Binder design against the peptide methionine sulfoxide reductase MsrB

The target is the peptide methionine sulfoxide reductase MsrB, and the binder is a small helical protein of 94 residues.

Target sequence: MSNTKPSERDLKSRLTDEQFQVTQQKGTERAFTGKYVDHKADGTYRCVCCDAELFSSTHKYDSGSGWPSFWLPLAGEAVRTVRDESHGMVRDEVVCSACGAHLGHVFPDGPEPTGLRYCINSASLDFAGDD
Starting binder sequence: DEEESDEEFRRMARGMDSKLREMFSEEGKEPGRKLLEEFLRMLEAGLSEEEIRRKLRALGKKDAEKIADKFVRMLVDLYYYDREAYELLARRLQ

This is the structural model for those sequences.
Amino acid sequence: MSNTKPSERDLKSRLTDEQFQVTQQKGTERAFTGKYVDHKADGTYRCVCCDAELFSSTHKYDSGSGWPSFWLPLAGEAVRTVRDESHGMVRDEVVCSACGAHLGHVFPDGPEPTGLRYCINSASLDFAGDD
Amino acid sequence: DEEESDEEFRRMARGMDSKLREMFSEEGKEPGRKLLEEFLRMLEAGLSEEEIRRKLRALGKKDAEKIADKFVRMLVDLYYYDREAYELLARRLQ
């Protein structure tokens, strides 16, 4: 892995407190408060910490939950799953592969074709529209 | 400290209300209070997700099943990941 991931000092100076708490301290934003919960524009969701491309609007869907949901990441290596100590059989933490930022969790209750629901904090994402 | 927390709570409440309205607006009407109350009672009574889905299928319509899927997902996620939001929803249906 590259040594180019942002330092904690740089992140503290750039990120809001909520963004830092979510991405660096494994926090979960309050339900329904994230700016991307009902966001429907076409484009790409990038890691707020390192700008890596993580999710496409084409994989975003309305799960009914209070957090953004995706059924597939932009590329297979864009995110990485890390085993969570809780007893949910598929309660895997999802992190940015490039910098390790906490993004959310993946669950096996999603739609076809993957059956997966990536439940992602808006505070971990920055959106770039298709222009 | 308390004012900032209250504002965030109000934002959550408005977002939840907006999502509920969208979820049940298929008929162009206010959310079905009786349906919401029934789902809450089943969840609080400890019925499993499968039992809830079975009852919702008995209501008959394809659109009702899709709405129920989203509503159950909201309830379960709130119960585990934002209990204050869950409790607000429960209070509004009493």
């Amino acid at each position: 892995m590259s040594n180019t991931k942002p330092s904690e000092r740089d992140l503290k100076s750039r990120l809001t407190d909520e963004q830092f708490q979510v991405t660096q301290q494994k926090g979960t934003e309050r339900a329904f408060t994230g700016k991307y919960v009902d966001h429907k524009a076409d484009g790409t969701y990038r890691c707020v910490c390192c700008d890596a491309e993580l999710f496409s609007s084409t994989h975003k869907y309305d799960s009914g939950s209070g957090w953004p949901s995706f059924w597939l990441p932009l590329a297979g290596e864009a995110v990485r799953t890390v085993r969570d100590e809780s007893h949910g059989m598929v309660r895997d933490e999802v992190v940015c592969s490039a910098c390790g930022a906490h993004l959310g969790h993946v669950f096996p209750d999603g739609p076809e074709p993957t059956g997966l629901r990536y439940c992602i904090n808006s505070a971990s994402l920055d959106f770039a529209g298709d222009d | 400290d308390e004012e900032e927390s209250d504002e965030e709570f109000r934002r959550m409440a408005r977002g939840m209300d907006s999502k509920l309205r969208e979820m049940f607006s298929e008929e162009g009407k206010e959310p079905g209070r009786k349906l919401l109350e029934e789902f809450l009672r089943m969840l609080e009574a400890g019925l499993s997700e499968e039992e809830i889905r079975r009852k919702l299928r008995a209501l008959g319509k394809k659109d009702a099943e899709k709405i129920a899927d989203k509503f159950v997902r909201m309830l379960v996620d709130l119960y585990y990941y934002d209990r204050e939001a869950y409790e607000l929803l429960a209070r509004r249906l009493q």

Structures and outcomes alike are computed, not measured: each effect comes from comparing a structure prediction model's interface scores for two designs.

The first variant joined two changes to the starting design, G15R and K70Q. G15, on the binder's first helix, only grazed the target's F32. K70, on the fifth helix, lay against the target's D62, S63 and G64 and formed a salt bridge with D62. The G15R and K70Q variant was predicted to bind the target much worse, so the starting design stayed the best so far. R15 gained a hydrogen bond to the backbone of F32 and a salt bridge with D38, but Q70 hardly reached S63. Losing the lysine's contacts may have outweighed the arginine's gains, though the pair can't be separated here.

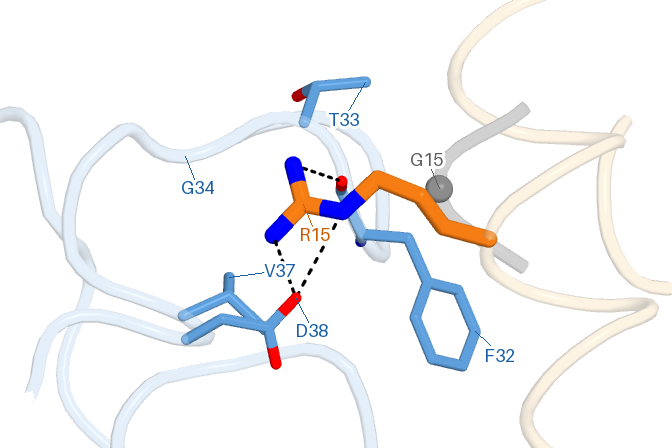
Close-up of G15R, with the old side chain in gray, the new one in orange and the target's F32, T33, G34, V37 and D38 in blue. Throughout, dashed lines are the polar contacts of just the one model drawn; only those that persist from model to model count as bonds in the text.

Next came L78T, again on the starting design. L78 sits on the fifth helix, where its greasy side chain rested on the target's F32. All told, the L78T variant was predicted to bind the target far more weakly, and it was dropped. T78 had no reliably modelled position. Threonine is smaller and more polar than leucine, which probably suits an aromatic neighbor less well.

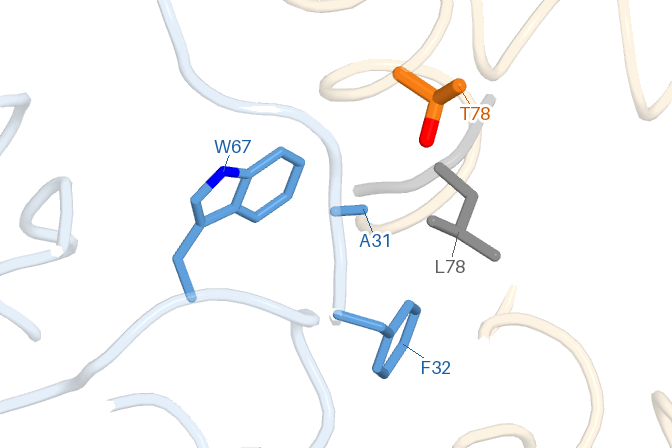
Close-up of L78T, with the target's A31, F32 and W67.

D17P changed a loop residue just after the first helix. D17 had no steady contact with the target. Variant D17P was annotated as strongly affinity-lowering, again a prediction, and the starting design was kept. P17 made only marginal contact with F32. Around it, the binder's K19 lost its packing on F32 and its salt bridge with D62, while E8 gained a salt bridge with the target's R30. With contacts both won and lost, the model doesn't clearly explain so large a drop.

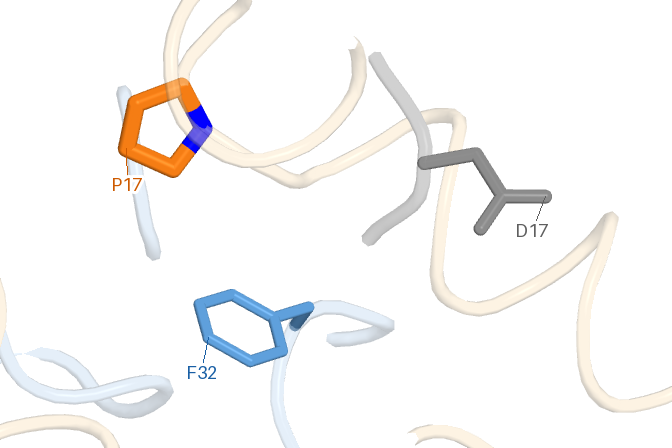
Close-up of D17P, with the old binder laid onto the new pose and the target's F32 drawn.

The following variant paired L78A with E84P. L78 packed on F32, and E84, on the sixth helix, formed a salt bridge with the target's R30. As for L78A with E84P, the binder ended up binding much worse by prediction, and neither change was carried forward. Neither new side chain was placed with confidence. Alanine offers little greasy surface and proline carries no charge to pair with R30, so either change could have contributed.

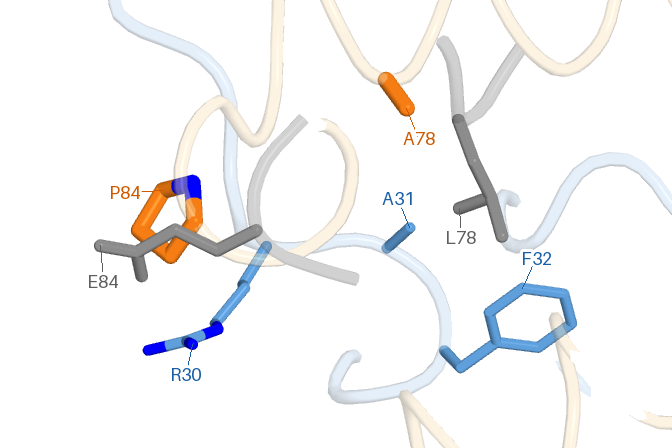
Close-up of L78A and E84P, with the target's R30, A31 and F32.

M12R was tried alone on the starting design. M12, on the first helix, packed against the target's R30 and A31. Variant M12R, scored against the target, showed a large predicted loss in affinity, and the methionine stayed. The model could not settle R12 at the interface. A likely reason is charge: the change sets a second positive group near R30 and gives up an uncharged, flexible side chain.

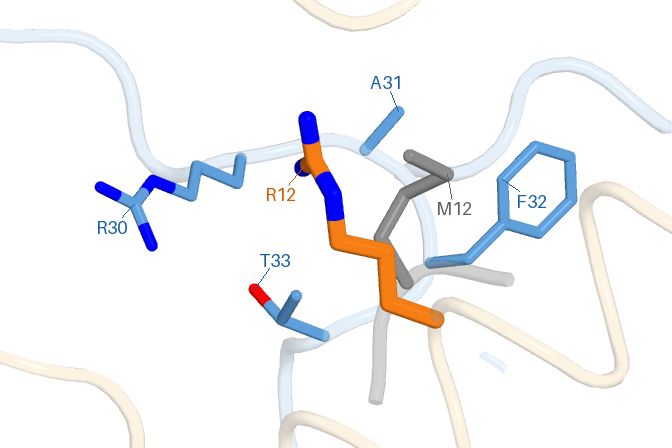
Close-up of M12R, with the target's R30, A31, F32 and T33.

Another pair combined M16L, in the loop after the first helix, with L78F. Both original residues packed on F32. The M16L and L78F variant was predicted to bind the target far worse, leaving the starting design in place. Both new side chains lost their confident placement. Since both replacements are still hydrophobic, greasiness alone doesn't seem to be enough; size or shape may matter too, but the pair doesn't show at which position.

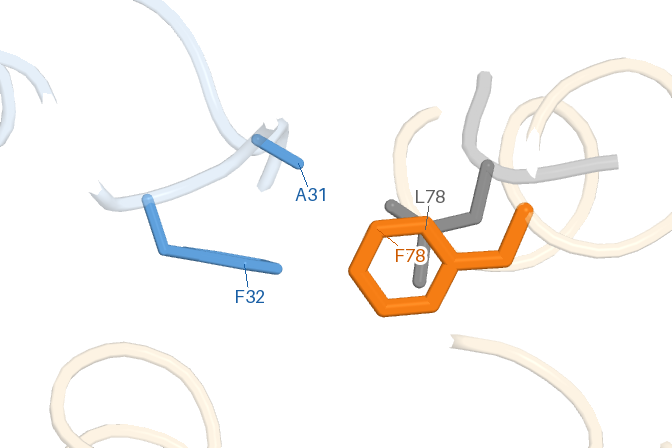
Close-up of L78F, with the variant laid onto the earlier design's pose and the target's A31 and F32 drawn.

R11E reversed a charge on the first helix. R11 packed on the target's T33 and made a hydrogen bond to its backbone. All told, the R11E variant was predicted to bind the target no differently, and the change was not kept. E11 still lay against T33 but no longer made the hydrogen bond. That bond probably contributed little, and T33 has no charge to favor either side chain.

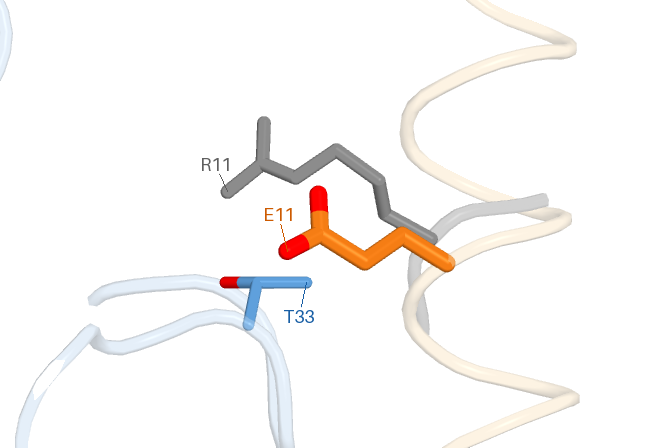
Close-up of R11E, with the target's T33.

D17P and K70Q were then made together on the starting design. D17 had no steady contact, while K70 touched D62, S63 and G64 and held its salt bridge with D62. Variant D17P with K70Q was annotated as affinity-enhancing, a plain predicted gain, and it became the best design so far, with both changes carried forward. Q70 now made a hydrogen bond to the backbone of D62 and packed on S63 and G64. Elsewhere, E8 paired with R30, and the binder's L20 and R53 packed on F32 and F107. An uncharged polar side chain can plausibly serve this stretch well when it is properly seated, but the gain belongs to the pair.

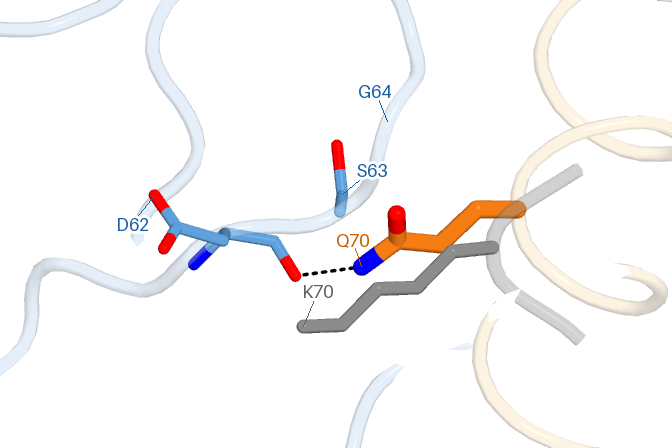
Close-up of K70Q, with the target's D62, S63 and G64.

On this new best design, D77Y and E84Y were tried together. D77, on the fifth helix, formed a salt bridge with the target's R117, and E84 formed one with R30. As for D77Y with E84Y, the binder ended up binding much worse in the model's estimate, and both acids were retained. Neither tyrosine had a dependable position. Tyrosine is uncharged at neutral pH, so both salt bridges were given up, which is the likeliest cause.

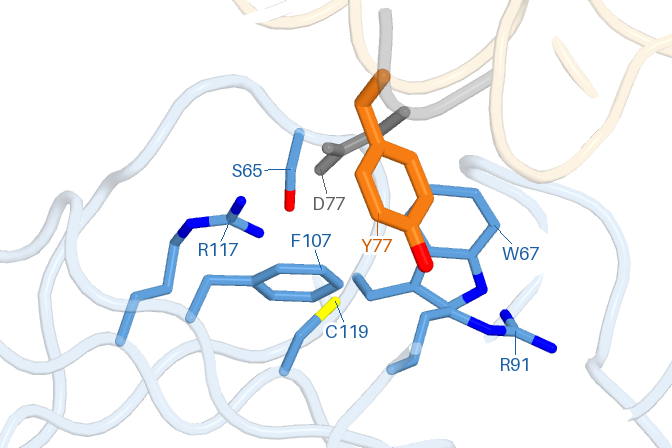
Close-up of D77Y, with the target's S65, W67, R91, F107, R117 and C119.

G15R returned, this time alone and on the design that already had P17 and Q70. G15 barely brushed the target's F32 and V37. Variant G15R, scored against the target, showed a plain predicted gain in affinity, and it became the best design so far, now carrying R15, P17 and Q70. R15 made hydrogen bonds to the backbone of F32 and G34, packed on F32, V37 and D38, and formed a salt bridge with D38. A long, positive side chain in place of a bare glycine, close to an acidic residue, probably accounts for the gain.

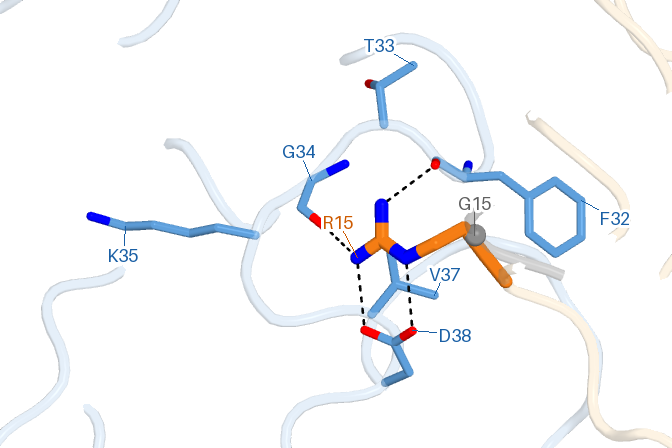
Close-up of G15R, with the target's F32, T33, G34, K35, V37 and D38.

E84D and A85G came next, neighbors on the sixth helix. E84 held its salt bridge with R30, and A85 lightly touched R30 and A31. The E84D and A85G variant was predicted to bind the target much worse, so neither change was kept. D84 and G85 each made only slight contact with R30. Aspartate keeps the negative charge but is shorter than glutamate, which may be why the salt bridge was lost; the part played by G85 is unknown.

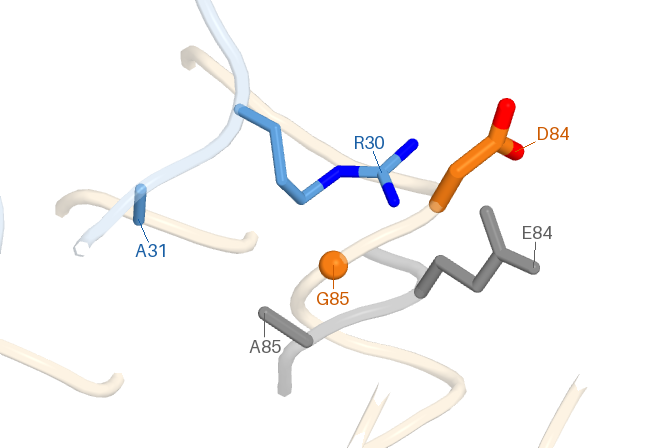
Close-up of E84D and A85G, with the target's R30 and A31.

Q70R was combined with D82V. Q70 made a hydrogen bond to the backbone of D62 and packed on S63 and G64. D82, in the loop before the sixth helix, formed a salt bridge with R30, made a hydrogen bond to the backbone of A31, and packed on R30, A31 and W67. All told, the Q70R and D82V variant was predicted to bind the target far more weakly, and the best design so far was unchanged. Neither new side chain was confidently modelled. Valine can't replace the charge or the hydrogen bond of D82, a probable part of the loss, though Q70R may share in it.

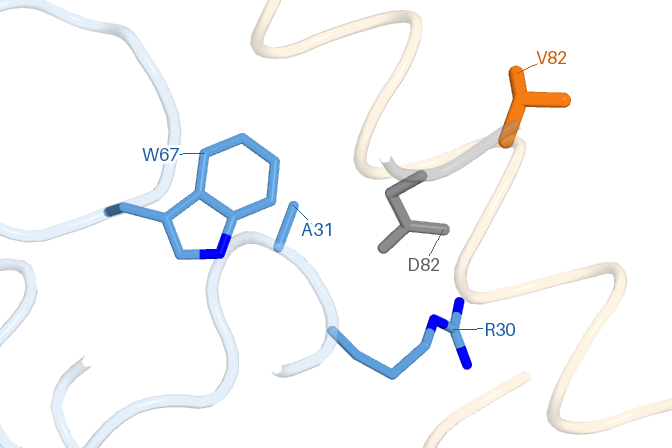
Close-up of D82V, with the variant laid onto the earlier design's pose and the target's R30, A31 and W67 drawn.

Y81F removed a single hydroxyl on the fifth helix. Y81 packed on the target's W67, H105 and F107. Variant Y81F was annotated as affinity-preserving, by prediction, and the tyrosine was kept. F81 held those three contacts and also packed on T28 and R91. The aromatic ring seems to be what counts here.

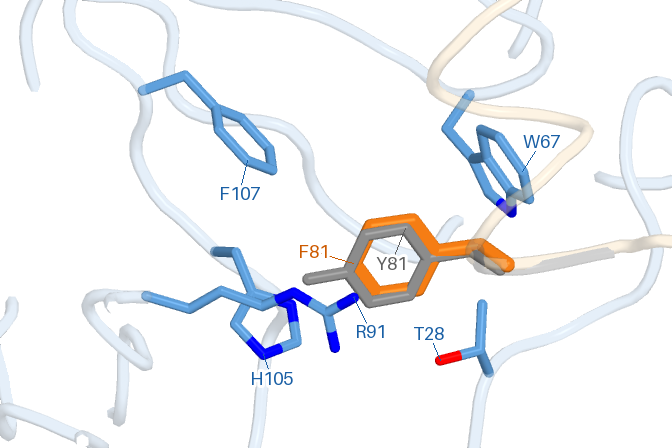
Close-up of Y81F, with the target's T28, W67, R91, H105 and F107.

R73A cut back a well-connected residue on the fifth helix. R73 formed a salt bridge with the target's D109, made hydrogen bonds to the backbone of S63 and D109, and packed on S63, S65 and R117. As for R73A, the binder ended up binding about as well as before, by prediction, and the arginine stayed. A73 only skimmed the same residues. R73 also sat near the like-charged R117, and relief from that repulsion may have offset the lost contacts.

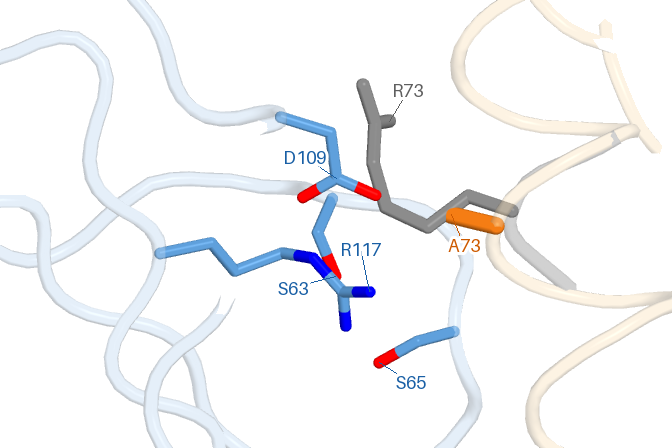
Close-up of R73A, with the target's S63, S65, D109 and R117.

E8A and R15F were made together on the first helix. E8 formed a salt bridge with R30; R15 had its salt bridge with D38 and its hydrogen bonds to the backbone of F32 and G34. Variant E8A with R15F, scored against the target, showed a large predicted loss in affinity, and both residues were retained. Neither replacement found a confident position. Both lack charge, so the two salt bridges were lost together, and their shares can't be divided.

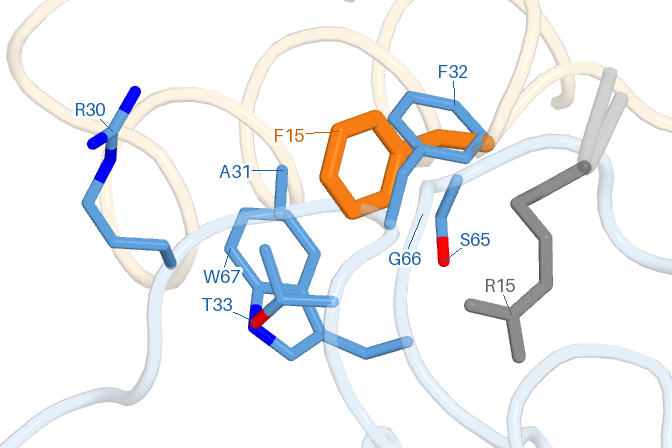
Close-up of R15F, with the variant laid onto the earlier design's pose and the target's R30, A31, F32, T33, S65, G66 and W67 drawn.

L78T was then tested again, now on the design with R15, P17 and Q70, where L78 packed on the target's W67. The L78T variant was predicted to bind the target far worse, and leucine was kept. T78 was again not reliably placed. The smaller, more polar side chain probably serves W67 as poorly as it did F32.

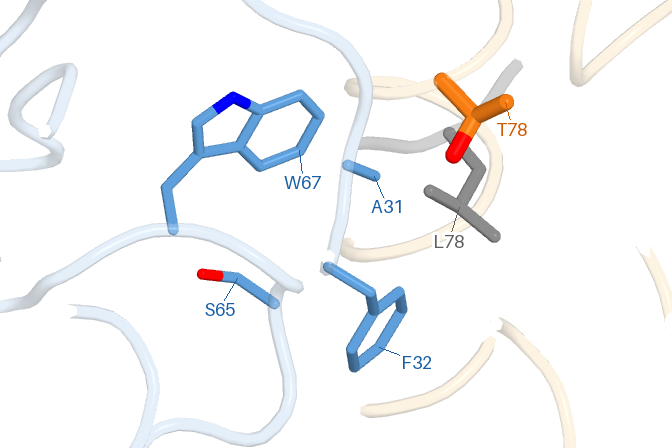
Close-up of L78T, with the target's A31, F32, S65 and W67.

The overall best design therefore carries G15R, D17P and K70Q, and its predicted binding is far better than the starting design's.

Final binder sequence: DEEESDEEFRRMARRMPSKLREMFSEEGKEPGRKLLEEFLRMLEAGLSEEEIRRKLRALGKKDAEKIADQFVRMLVDLYYYDREAYELLARRLQ

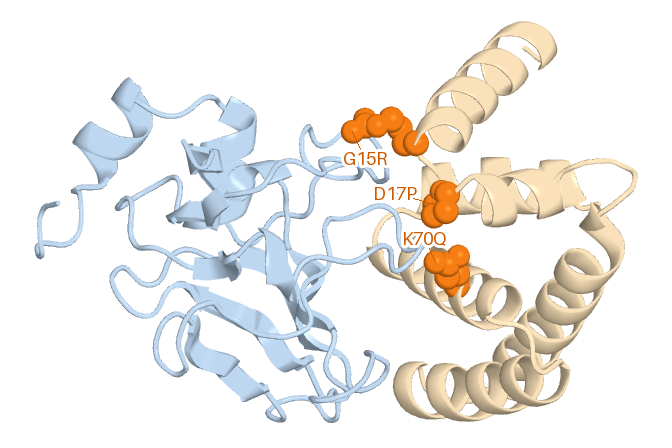
The whole final complex, with the target in pale blue, the binder in pale orange and the side chains that differ from the start as orange spheres.

The predictions favor a binder that sets a greasy core against F32 and W67 and rings it with matched charges. Position 78 wants leucine: threonine failed in two backgrounds, and alanine and phenylalanine failed in pairs. Position 12 wants an uncharged, greasy side chain beside R30, not a positive one. Acids at 8, 82 and 84 answer R30, and one at 77 answers R117; every variant that replaced any of them lost heavily, but always with a second change. At 84 even the shorter acid fell short.

Position 15 favors arginine, facing D38, once P17 and Q70 are in place; with Q70 but not P17, it came with a large loss. Proline at 17 was unfavorable alone and favorable with Q70, so these positions are best judged together. Position 81 needs an aromatic ring, with or without the hydroxyl, while 11 and 73 tolerate change. What to avoid is positive charge near R30, loss of the acids that face the target's arginines, and any trimming of L78.